Engineer: A histidine sits on a helix at this site, and HPt domains are known for relaying phosphate through such a residue. The target is an HPt domain-containing protein from a Candidatus Competibacteraceae bacterium, and the binder is a 93-residue minibinder.

Target: MVQNINSLRSDFSAVKFLPIVFNFETTLAASRDDLAIAKALFDDFRAFVLEERQVLLQSIPRIASDQETLKKRVHRLKSSSGFVGAERVSRAAAELQKRLLARDAIKSIEEALHAVIDAMQEFSSLPSFENG

Starting design: MDKERKEFRDQLIKLSKKLDKLIEEGNEENAKFLIKEFLEEVKKALKKSGNSKTFKVFIEMVDDLKEEVDKTSDHIAIIYRMQFLLKVIIKIV

Backbone model:
């Protein structure tokens, strides 16, 4: 079987651009290289993650009844994490969003939600700039 | 805090609450138009209230979001990014 060039490029891109916990170059680009704004974006997102992680933990027993609320929270998390460069959080949120939109089995959605929560804890272990 | 900075901060808080309503509505039919009008409103407020290097960067960031509206079908993502950006702008002011 012969694969086209675009299929091969997709394979290489996936390997080359594996998500990292935090890519500060993304934050700098979003802030037009303004370091003070980039630091504020990071610190505000970190504060958001600390609070939002607790909300998501509390949602685990209510996944079946609260999927619309969970979709909105995950959509916001995916969007803001991608904006800031929190790549592991963003990828985990995207996978949970995908399973929610596909209406996967509750157990499958729960697994993806736990992955989001774990990625958020990993991100929040980074130090803030404000505590300098 | 001088009068002009207080008025600007109050205007940004009002805009943030308006954005919260846009998020609650989640209405895709008018989302593109409403987002563009909202982003223009934020840009006008920034231009009226500040001419610092920081305010110019915020204006450019808003322009980047406006440009994305025409490039993506996920307009709700742009609303969420603007919500986050507004919180940062309010904190720095």
């Amino acid at each position: 079987m012969v694969q086209n060039i675009n299929s091969l490029r997709s394979d290489f891109s996936a390997v080359k651009f594996l998500p990292i916990v935090f890519n500060f170059e993304t934050t700098l680009a979003a802030s037009r290289d303004d370091l003070a704004i980039a630091k504020a974006l990071f610190d505000d997102f970190r504060a958001f993650v600390l609070e939002e992680r607790q909300v998501l933990l509390q949602s685990i027993p209510r996944i079946a009844s609260d999927q619309e609320t969970l979709k909105k929270r995950v959509h916001r998390l995916k969007s803001s994490s991608g904006f800031v460069g929190a790549e592991r959080v963003s990828r985990a949120a995207a996978e949970l969003q995908k399973r929610l939109l596909a209406r996967d089995a509750i157990k499958s959605i729960e697994e993806a939600l736990h992955a989001v929560i774990d990625a958020m804890q990993e991100f929040s272990s980074l130090p803030s700039f404000e505590n300098g | 805090m001088d009068k002009e900075r207080k008025e600007f901060r109050d205007q940004l808080i009002k805009l943030s609450k308006k954005l919260d309503k846009l998020i609650e509505e989640g209405n895709e039919e008018n989302a593109k138009f409403l987002i563009k009008e909202f982003l223009e409103e934020v840009k006008k407020a920034l231009k009226k209230s500040g001419n610092s290097k920081t305010f110019k960067v915020f204006i450019e960031m808003v322009d980047d979001l406006k440009e994305e509206v025409d490039k993506t079908s996920d307009h709700i993502a742009i609303i969420y990014r603007m919500q986050f950006l507004l919180k940062v702008i309010i904190k720095i002011v």

How does the binder sit?

Analyst: All structures and binding outcomes here are computed predictions, with nothing measured. The binder's third helix lies against the target's Arg32 and Ile37. Its fourth covers the target's Ala40, Leu41, Asp44 and Phe83, and reaches that histidine, His75. Each mutant is compared with the incumbent, the best design so far, initially the starting one.

Engineer: Rank V88P against the incumbent. Which binds more strongly?

Analyst: Neither; they look equivalent in the prediction. Val88, in the binder's fourth helix, rests on the target's Ala40, Leu41 and Asp44. Proline keeps only Leu41, while binder Phe84 picks up target Ser80. Proline usually strains a helix, so this tolerance is surprising. Valine stays.

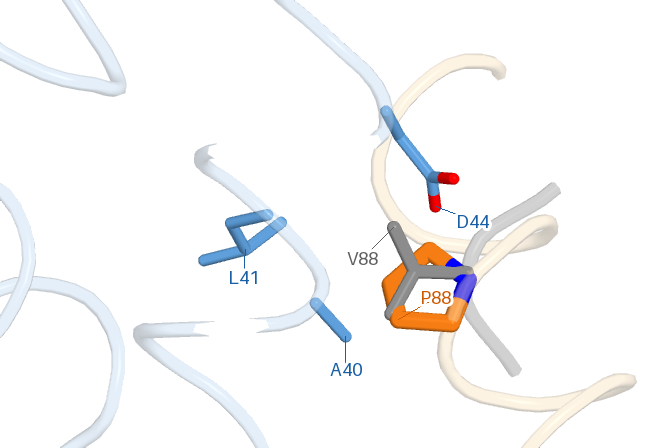
V88P beside target Ala40, Leu41 and Asp44, with the old side chain gray, the new one orange and target residues blue. Throughout, dashed lines are the polar contacts of just the one model drawn; a bond that most other predictions lack is treated as absent in the text.

Engineer: Is a mutant with E24R and D74E a tighter or a looser binder?

Analyst: Far looser, as modelled. Binder Asp74, in the loop before the fourth helix, hydrogen-bonds to target His75, whereas the longer glutamate only grazes His75 and Lys78. In the first helix, Glu24 brushes target Lys72, and arginine finds no lasting partner. The lost bond may matter, as may a charge reversal near a lysine, but the two can't be separated.

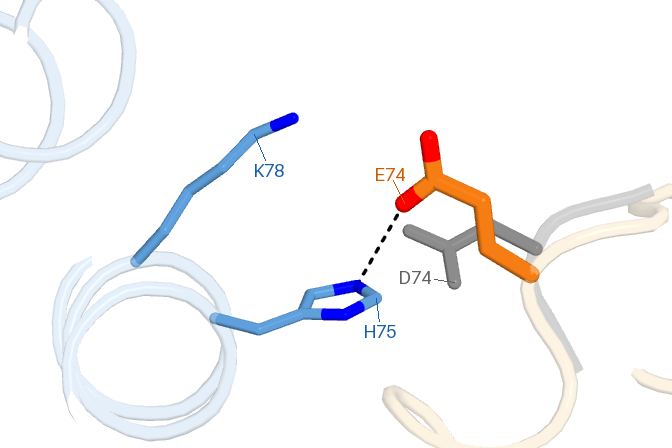
D74E with target His75 and Lys78.

Engineer: Briefly, I76L plus R81P, and binding?

Analyst: No predicted effect. Both are in the fourth helix. Leucine lies against target His75 as isoleucine does, and proline keeps arginine's contacts with target Ser79 and Phe83. That suggests the charge at binder position 81 is dispensable. Neither swap is kept.

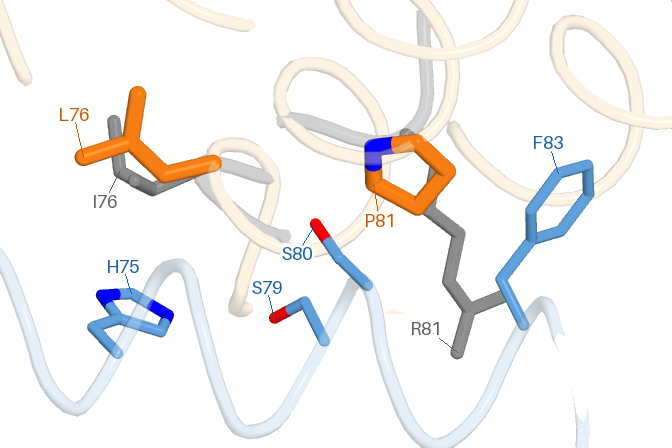
R81P and I76L with target His75, Ser79, Ser80 and Phe83.

Engineer: How does E60D with K87H rank against the incumbent?

Analyst: They come out computationally level. In the third helix, aspartate preserves Glu60's salt bridge to target Arg32. In the fourth, histidine hydrogen-bonds to target Asp44, which Lys87 hardly reaches, and binder Met61 adds target Leu41. The extra contacts bring no evident benefit, so the incumbent stands.

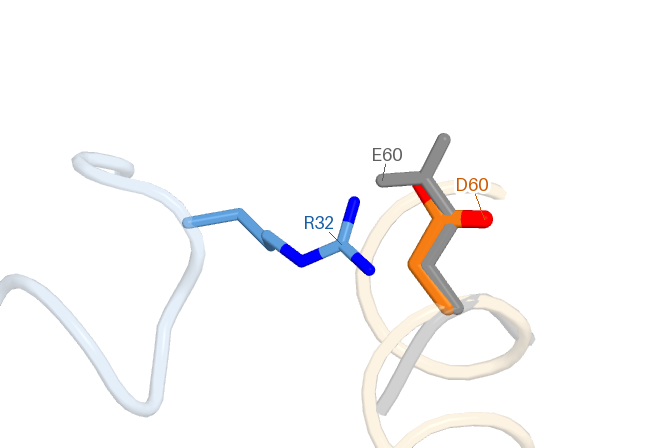
E60D beside target Arg32.

Engineer: Does F58N make it tighter or looser?

Analyst: Looser, by prediction. Phe58, in the binder's third helix, leans on target Ile37, and asparagine scarcely meets it. Binder Phe84 also shifts, leaving target Leu41, Phe83 and Val84 for Phe48 and Ser80. A small polar amide is probably poor cover for an isoleucine, and with only one swap, the loss traces to position 58.

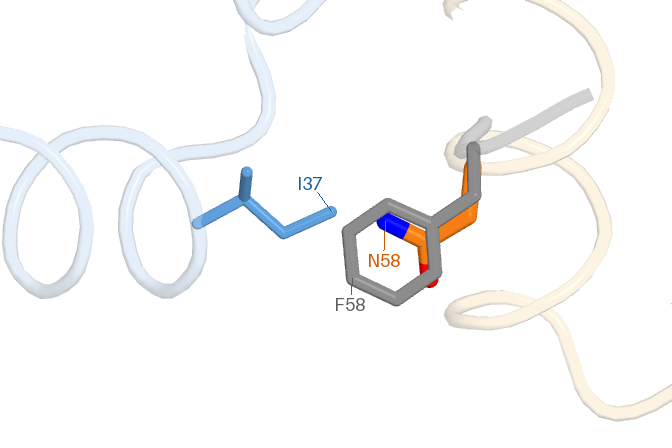
F58N beside target Ile37.

Engineer: What do Y80F and V88I do to binding?

Analyst: They are predicted to impair it. Tyr80, in the binder's fourth helix, spans target His75, Arg76 and Ser79. Phenylalanine, lacking the hydroxyl, loses Ser79, although the backbone of binder Ala77 now hydrogen-bonds to that serine. Isoleucine keeps all of Val88's partners. The missing hydroxyl or the extra bulk at 88 could be responsible.

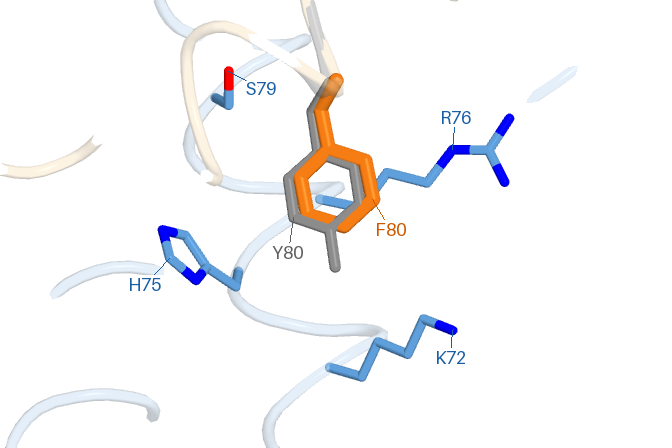
Y80F with target Lys72, His75, Arg76 and Ser79.

Engineer: Which binds more strongly, the incumbent or I76V with Y80W?

Analyst: The incumbent, by a wide predicted margin. Valine still meets target His75, but tryptophan holds only Arg76, giving up His75 and Ser79. Binder Val88 also loses target Asp44. The larger ring may fit badly where tyrosine lies, though the smaller residue at 76 could share the blame.

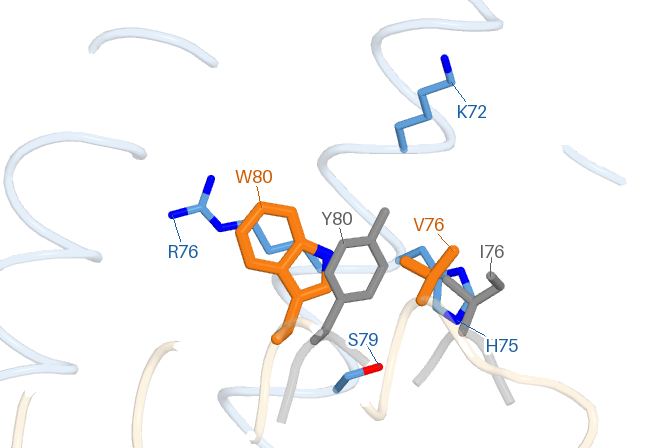
Y80W and I76V with target Lys72, His75, Arg76 and Ser79.

Engineer: Is A77H tighter or looser?

Analyst: Neither; modelled affinity matches the incumbent's. Ala77, early in the fourth helix, only skims target His75 and Ser79. Histidine presses against Ser79 and hydrogen-bonds to it, and binder Val57 gains target Arg32. An exposed hydrogen bond may merely replace one made with water. Alanine stays.

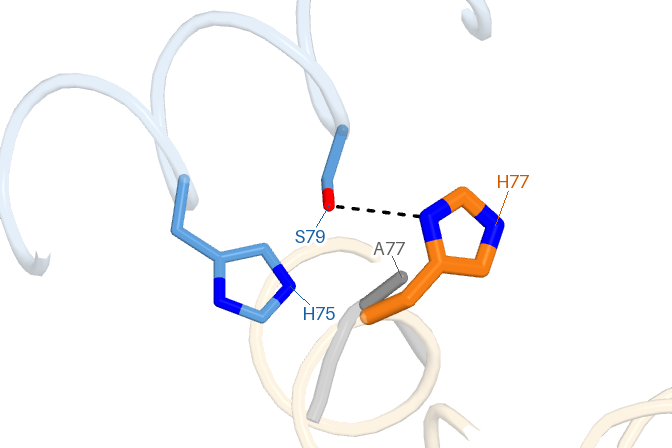
A77H with target His75 and Ser79.

Engineer: And F84V together with K87N?

Analyst: No effect on computed binding. Phe84, midway along the binder's fourth helix, nestles among target Leu41, Asp44, Phe45, Phe83 and Val84, and valine retains only Phe83. Asn87 hydrogen-bonds to Asp44, while binder Val88 loses its contact and Lys91 its salt bridge with that aspartate. The contacts don't explain why so much can go. The incumbent remains.

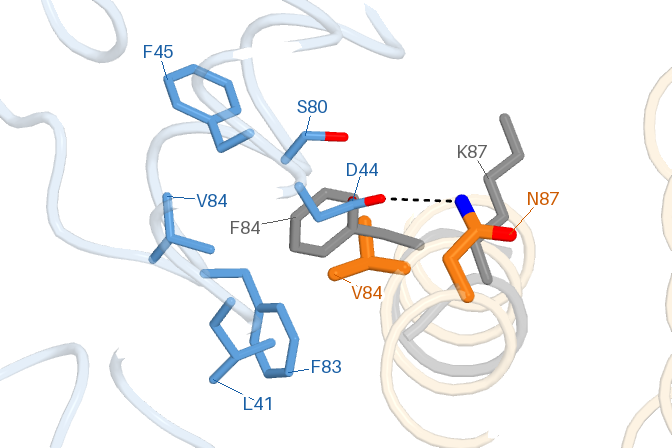
F84V and K87N with target Leu41, Asp44, Phe45, Ser80, Phe83 and Val84.

Engineer: Rank I92M against the incumbent.

Analyst: The mutant is predicted to be stronger. Ile92, at the end of the binder's fourth helix, touches target Ile37 and Ala40. Methionine keeps both and extends to Ala36. Its longer, flexible side chain probably settles better over this low nonpolar surface. The I92M mutant becomes the incumbent.

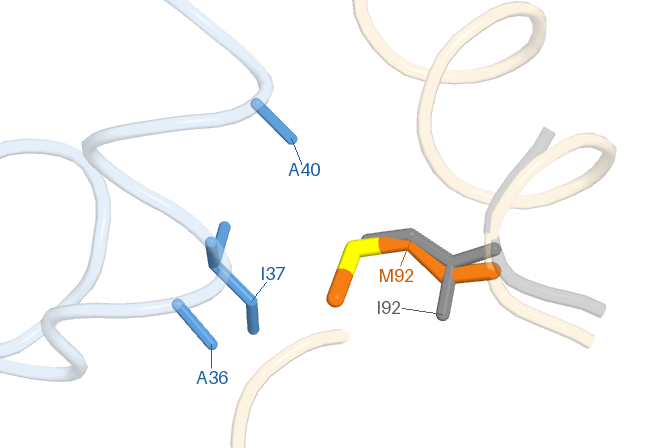
I92M with target Ala36, Ile37 and Ala40.

Engineer: From there, is Y80H with V88E tighter or looser?

Analyst: Much looser, the prediction says. Histidine keeps to target His75 and Arg76 and hydrogen-bonds to Ser79, but binder Arg81 loses its packing on that serine and a hydrogen bond to its backbone. Glu88 still meets target Ala40 and Leu41, yet puts a negative charge close to Asp44. Repulsion is a plausible cause, though the ring change may contribute.

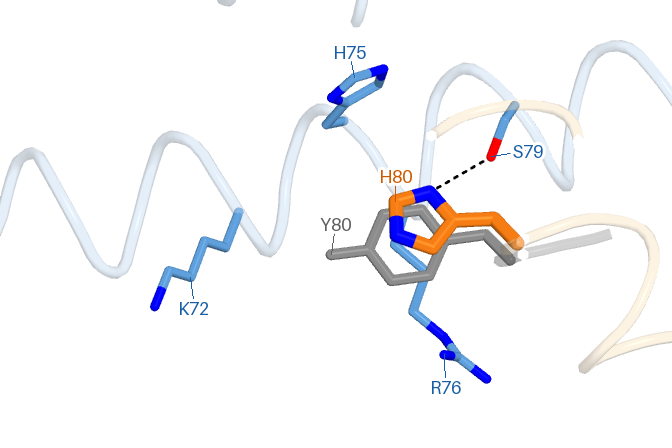
Y80H with target Lys72, His75, Arg76 and Ser79.

Engineer: Briefly, T54F plus Y80T?

Analyst: The pair impairs modelled binding. In the third helix, phenylalanine widens Thr54's contact with target Ile37 to include Asp34 and Ala36. Thr80 meets target Ser79 and Ser80 but abandons His75 and Arg76. Binder Arg81 lets go of Ser79, and Phe84 trades target Val84 for Phe48 and Ser80. Every mutant replacing Tyr80 fares worse, which implicates the tyrosine, but each carries a second swap.

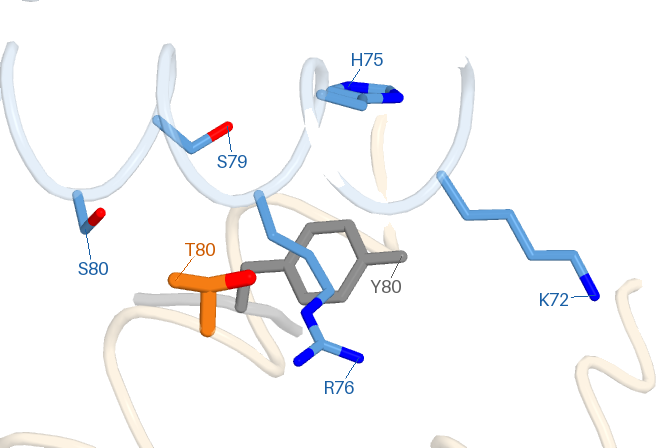
Y80T with target Lys72, His75, Arg76, Ser79 and Ser80.

Engineer: Where does D64E with F84L rank?

Analyst: About even with the incumbent in predicted strength. Glutamate maintains the salt bridge from third-helix Asp64 to target Arg32. Leu84 keeps target Leu41, Asp44 and Phe45 but loses Phe83 and Val84. Binder Val57 gains Arg32, Gln83 hydrogen-bonds to target Arg76, and Arg81 releases Ser79. Position 84 again seems to accept a smaller hydrophobic residue, though neither swap is carried forward.

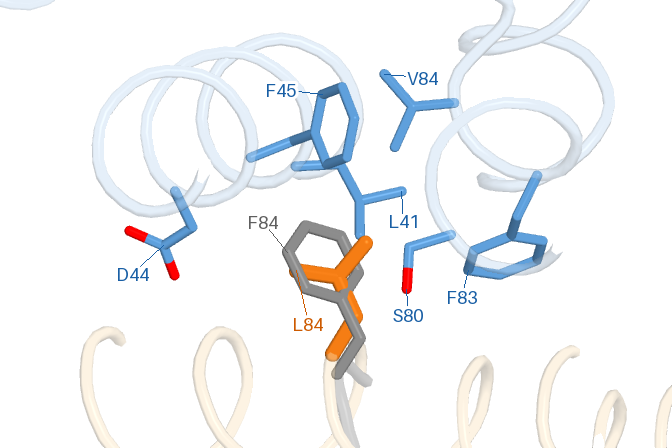
F84L with target Leu41, Asp44, Phe45, Ser80, Phe83 and Val84.

Engineer: Tighter or looser with D70N?

Analyst: Neither; expected affinity is unchanged. Position 70, in the binder's third helix, makes no sustained contact with the target as aspartate or asparagine, so its charge probably matters little. Aspartate stays.

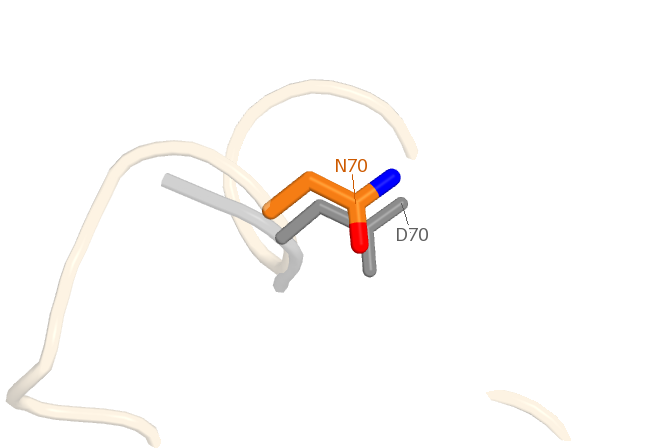
D70N, with no target residue near enough to draw.

Engineer: What about A77G and R81S?

Analyst: No predicted effect. Gly77 hydrogen-bonds through its backbone to target Ser79, which alanine only skims. Ser81 gives up arginine's bond to the Ser79 backbone and is only loosely in touch with Ser79 and Phe83. Binder Tyr80 loses Ser79 too, while Phe84 gains target Ser80. Contacts around Ser79 seem exchangeable, so losing that serine is unlikely to explain the Tyr80 mutants by itself. The incumbent holds.

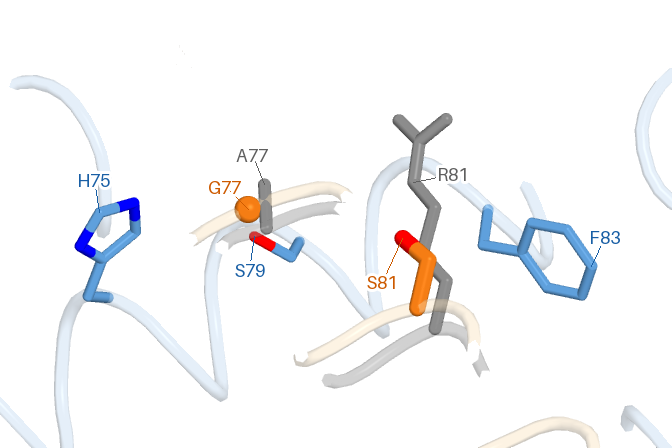
R81S and A77G with target His75, Ser79 and Phe83.

Engineer: Rank E60L with L65F against the incumbent.

Analyst: The mutant appears stronger in the model. Both swaps are in the third helix. In the incumbent, Glu60 lies against target Arg32 without a salt bridge, and leucine keeps that contact, presumably along the arginine's nonpolar stem. Leu65 has no regular target partner, whereas phenylalanine reaches target Phe83. The new aromatic pairing is a likely contributor, but neither swap appears alone. Both join I92M in the new incumbent.

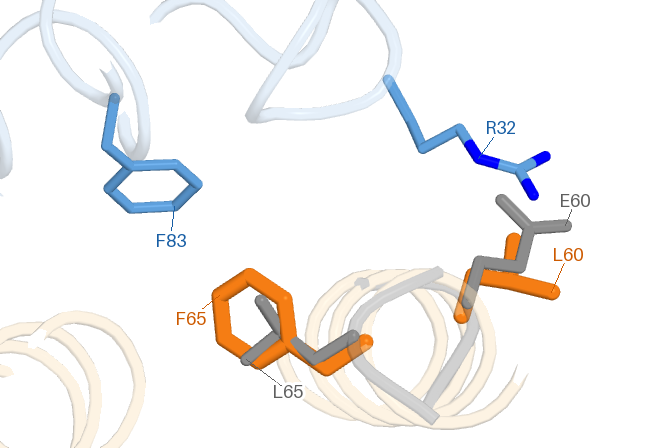
E60L and L65F with target Arg32 and Phe83.

Engineer: Is L19F with K91N tighter or looser than that?

Analyst: Neither; the predicted affinities match. Position 19, in the first helix, stays clear of the target either way. Lys91, in the fourth, lies on target Asp44 and forms a salt bridge, which asparagine replaces with a hydrogen bond. A neutral polar partner seems enough there. Neither swap is adopted.

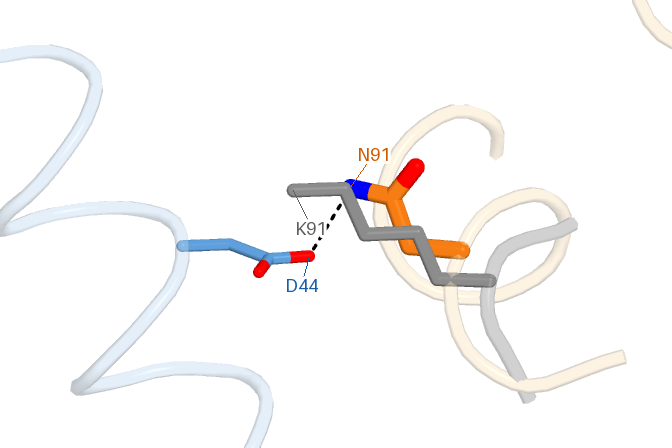
K91N beside target Asp44.

Engineer: Briefly, I76S and binding?

Analyst: It weakens binding in the prediction. Binder Ile76 sits against the ring of target His75, and serine hardly reaches it. Since leucine keeps that contact in a mutant that ties, the histidine seems to favor a sizeable nonpolar neighbor. Isoleucine stays.

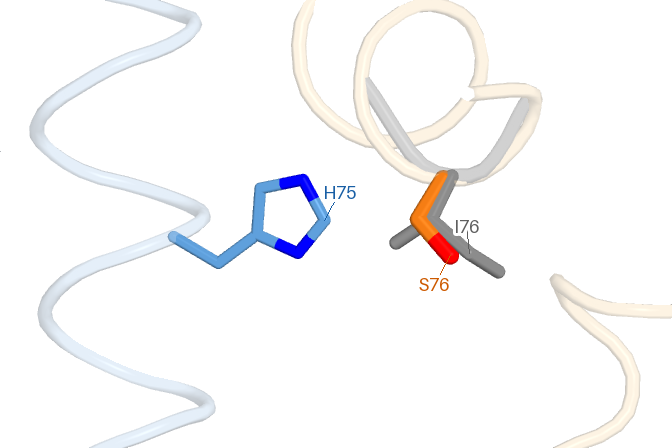
I76S beside target His75.

Engineer: Which is stronger, the incumbent or M61R with D64N?

Analyst: The incumbent is predicted to be far stronger. Met61, in the binder's third helix, covers target Ser31 and Ile37, and arginine leaves both for Phe83. Asn64 reduces the salt bridge with target Arg32 to a hydrogen bond. The pair removes nonpolar cover and makes the binder more positive near an arginine; either could account for the drop.

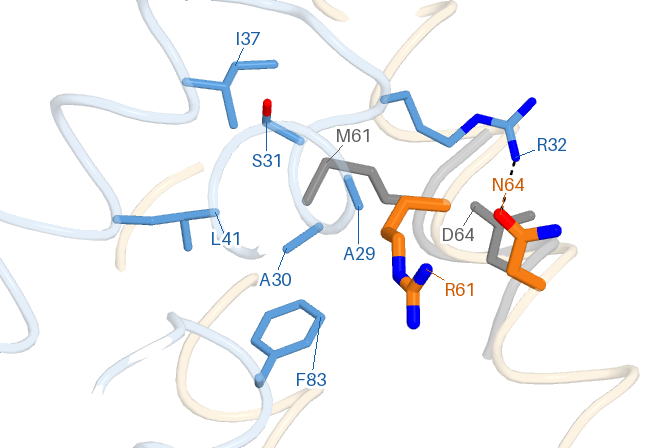
M61R and D64N with target Ala29, Ala30, Ser31, Arg32, Ile37, Leu41 and Phe83.

Engineer: So which design is best overall?

Analyst: The one carrying E60L, L65F and I92M. It is predicted to bind far better than the starting design, and its modelled interface is confident.

Final design: MDKERKEFRDQLIKLSKKLDKLIEEGNEENAKFLIKEFLEEVKKALKKSGNSKTFKVFILMVDDFKEEVDKTSDHIAIIYRMQFLLKVIIKMV

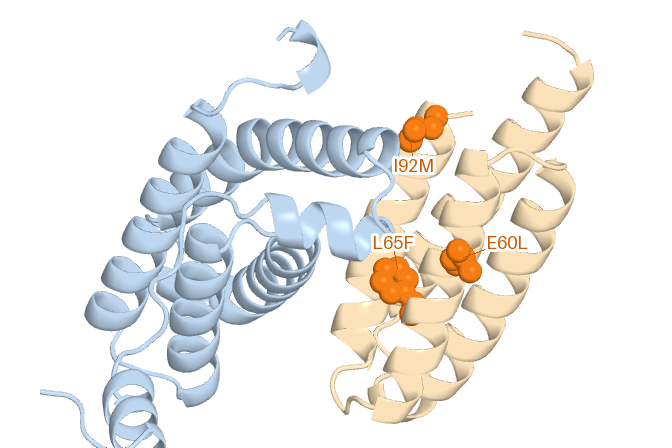
The whole final complex, with the target pale blue, the binder pale orange and the side chains that differ from the start as orange spheres.

Engineer: What does this target want from a binder?

Analyst: The predictions favor nonpolar cover around the target's Ile37, supplied by binder Phe58, Met61 and Met92, the last also reaching Ala36 and Ala40. At the target's His75 they favor a sizeable aliphatic residue at binder position 76 and, on evidence from paired swaps, Asp74 and Tyr80. Binder Phe65 against target Phe83 and Leu60 along Arg32 are favored together, and an acid at 64 appears to suit that arginine.

There seems to be more freedom at binder positions 77, 81, 87 and 91, and 84 accepts smaller hydrophobic residues despite its broad footprint. Added hydrogen bonds to the target's Ser79 or Asp44 bring no predicted gain. The predictions argue against small polar residues at binder positions 58 and 76. Less certainly, since these changes come in pairs, they argue against replacing Tyr80, lengthening Asp74, adding positive charge near the target's Arg32, or placing an acid at binder position 88 beside the target's Asp44.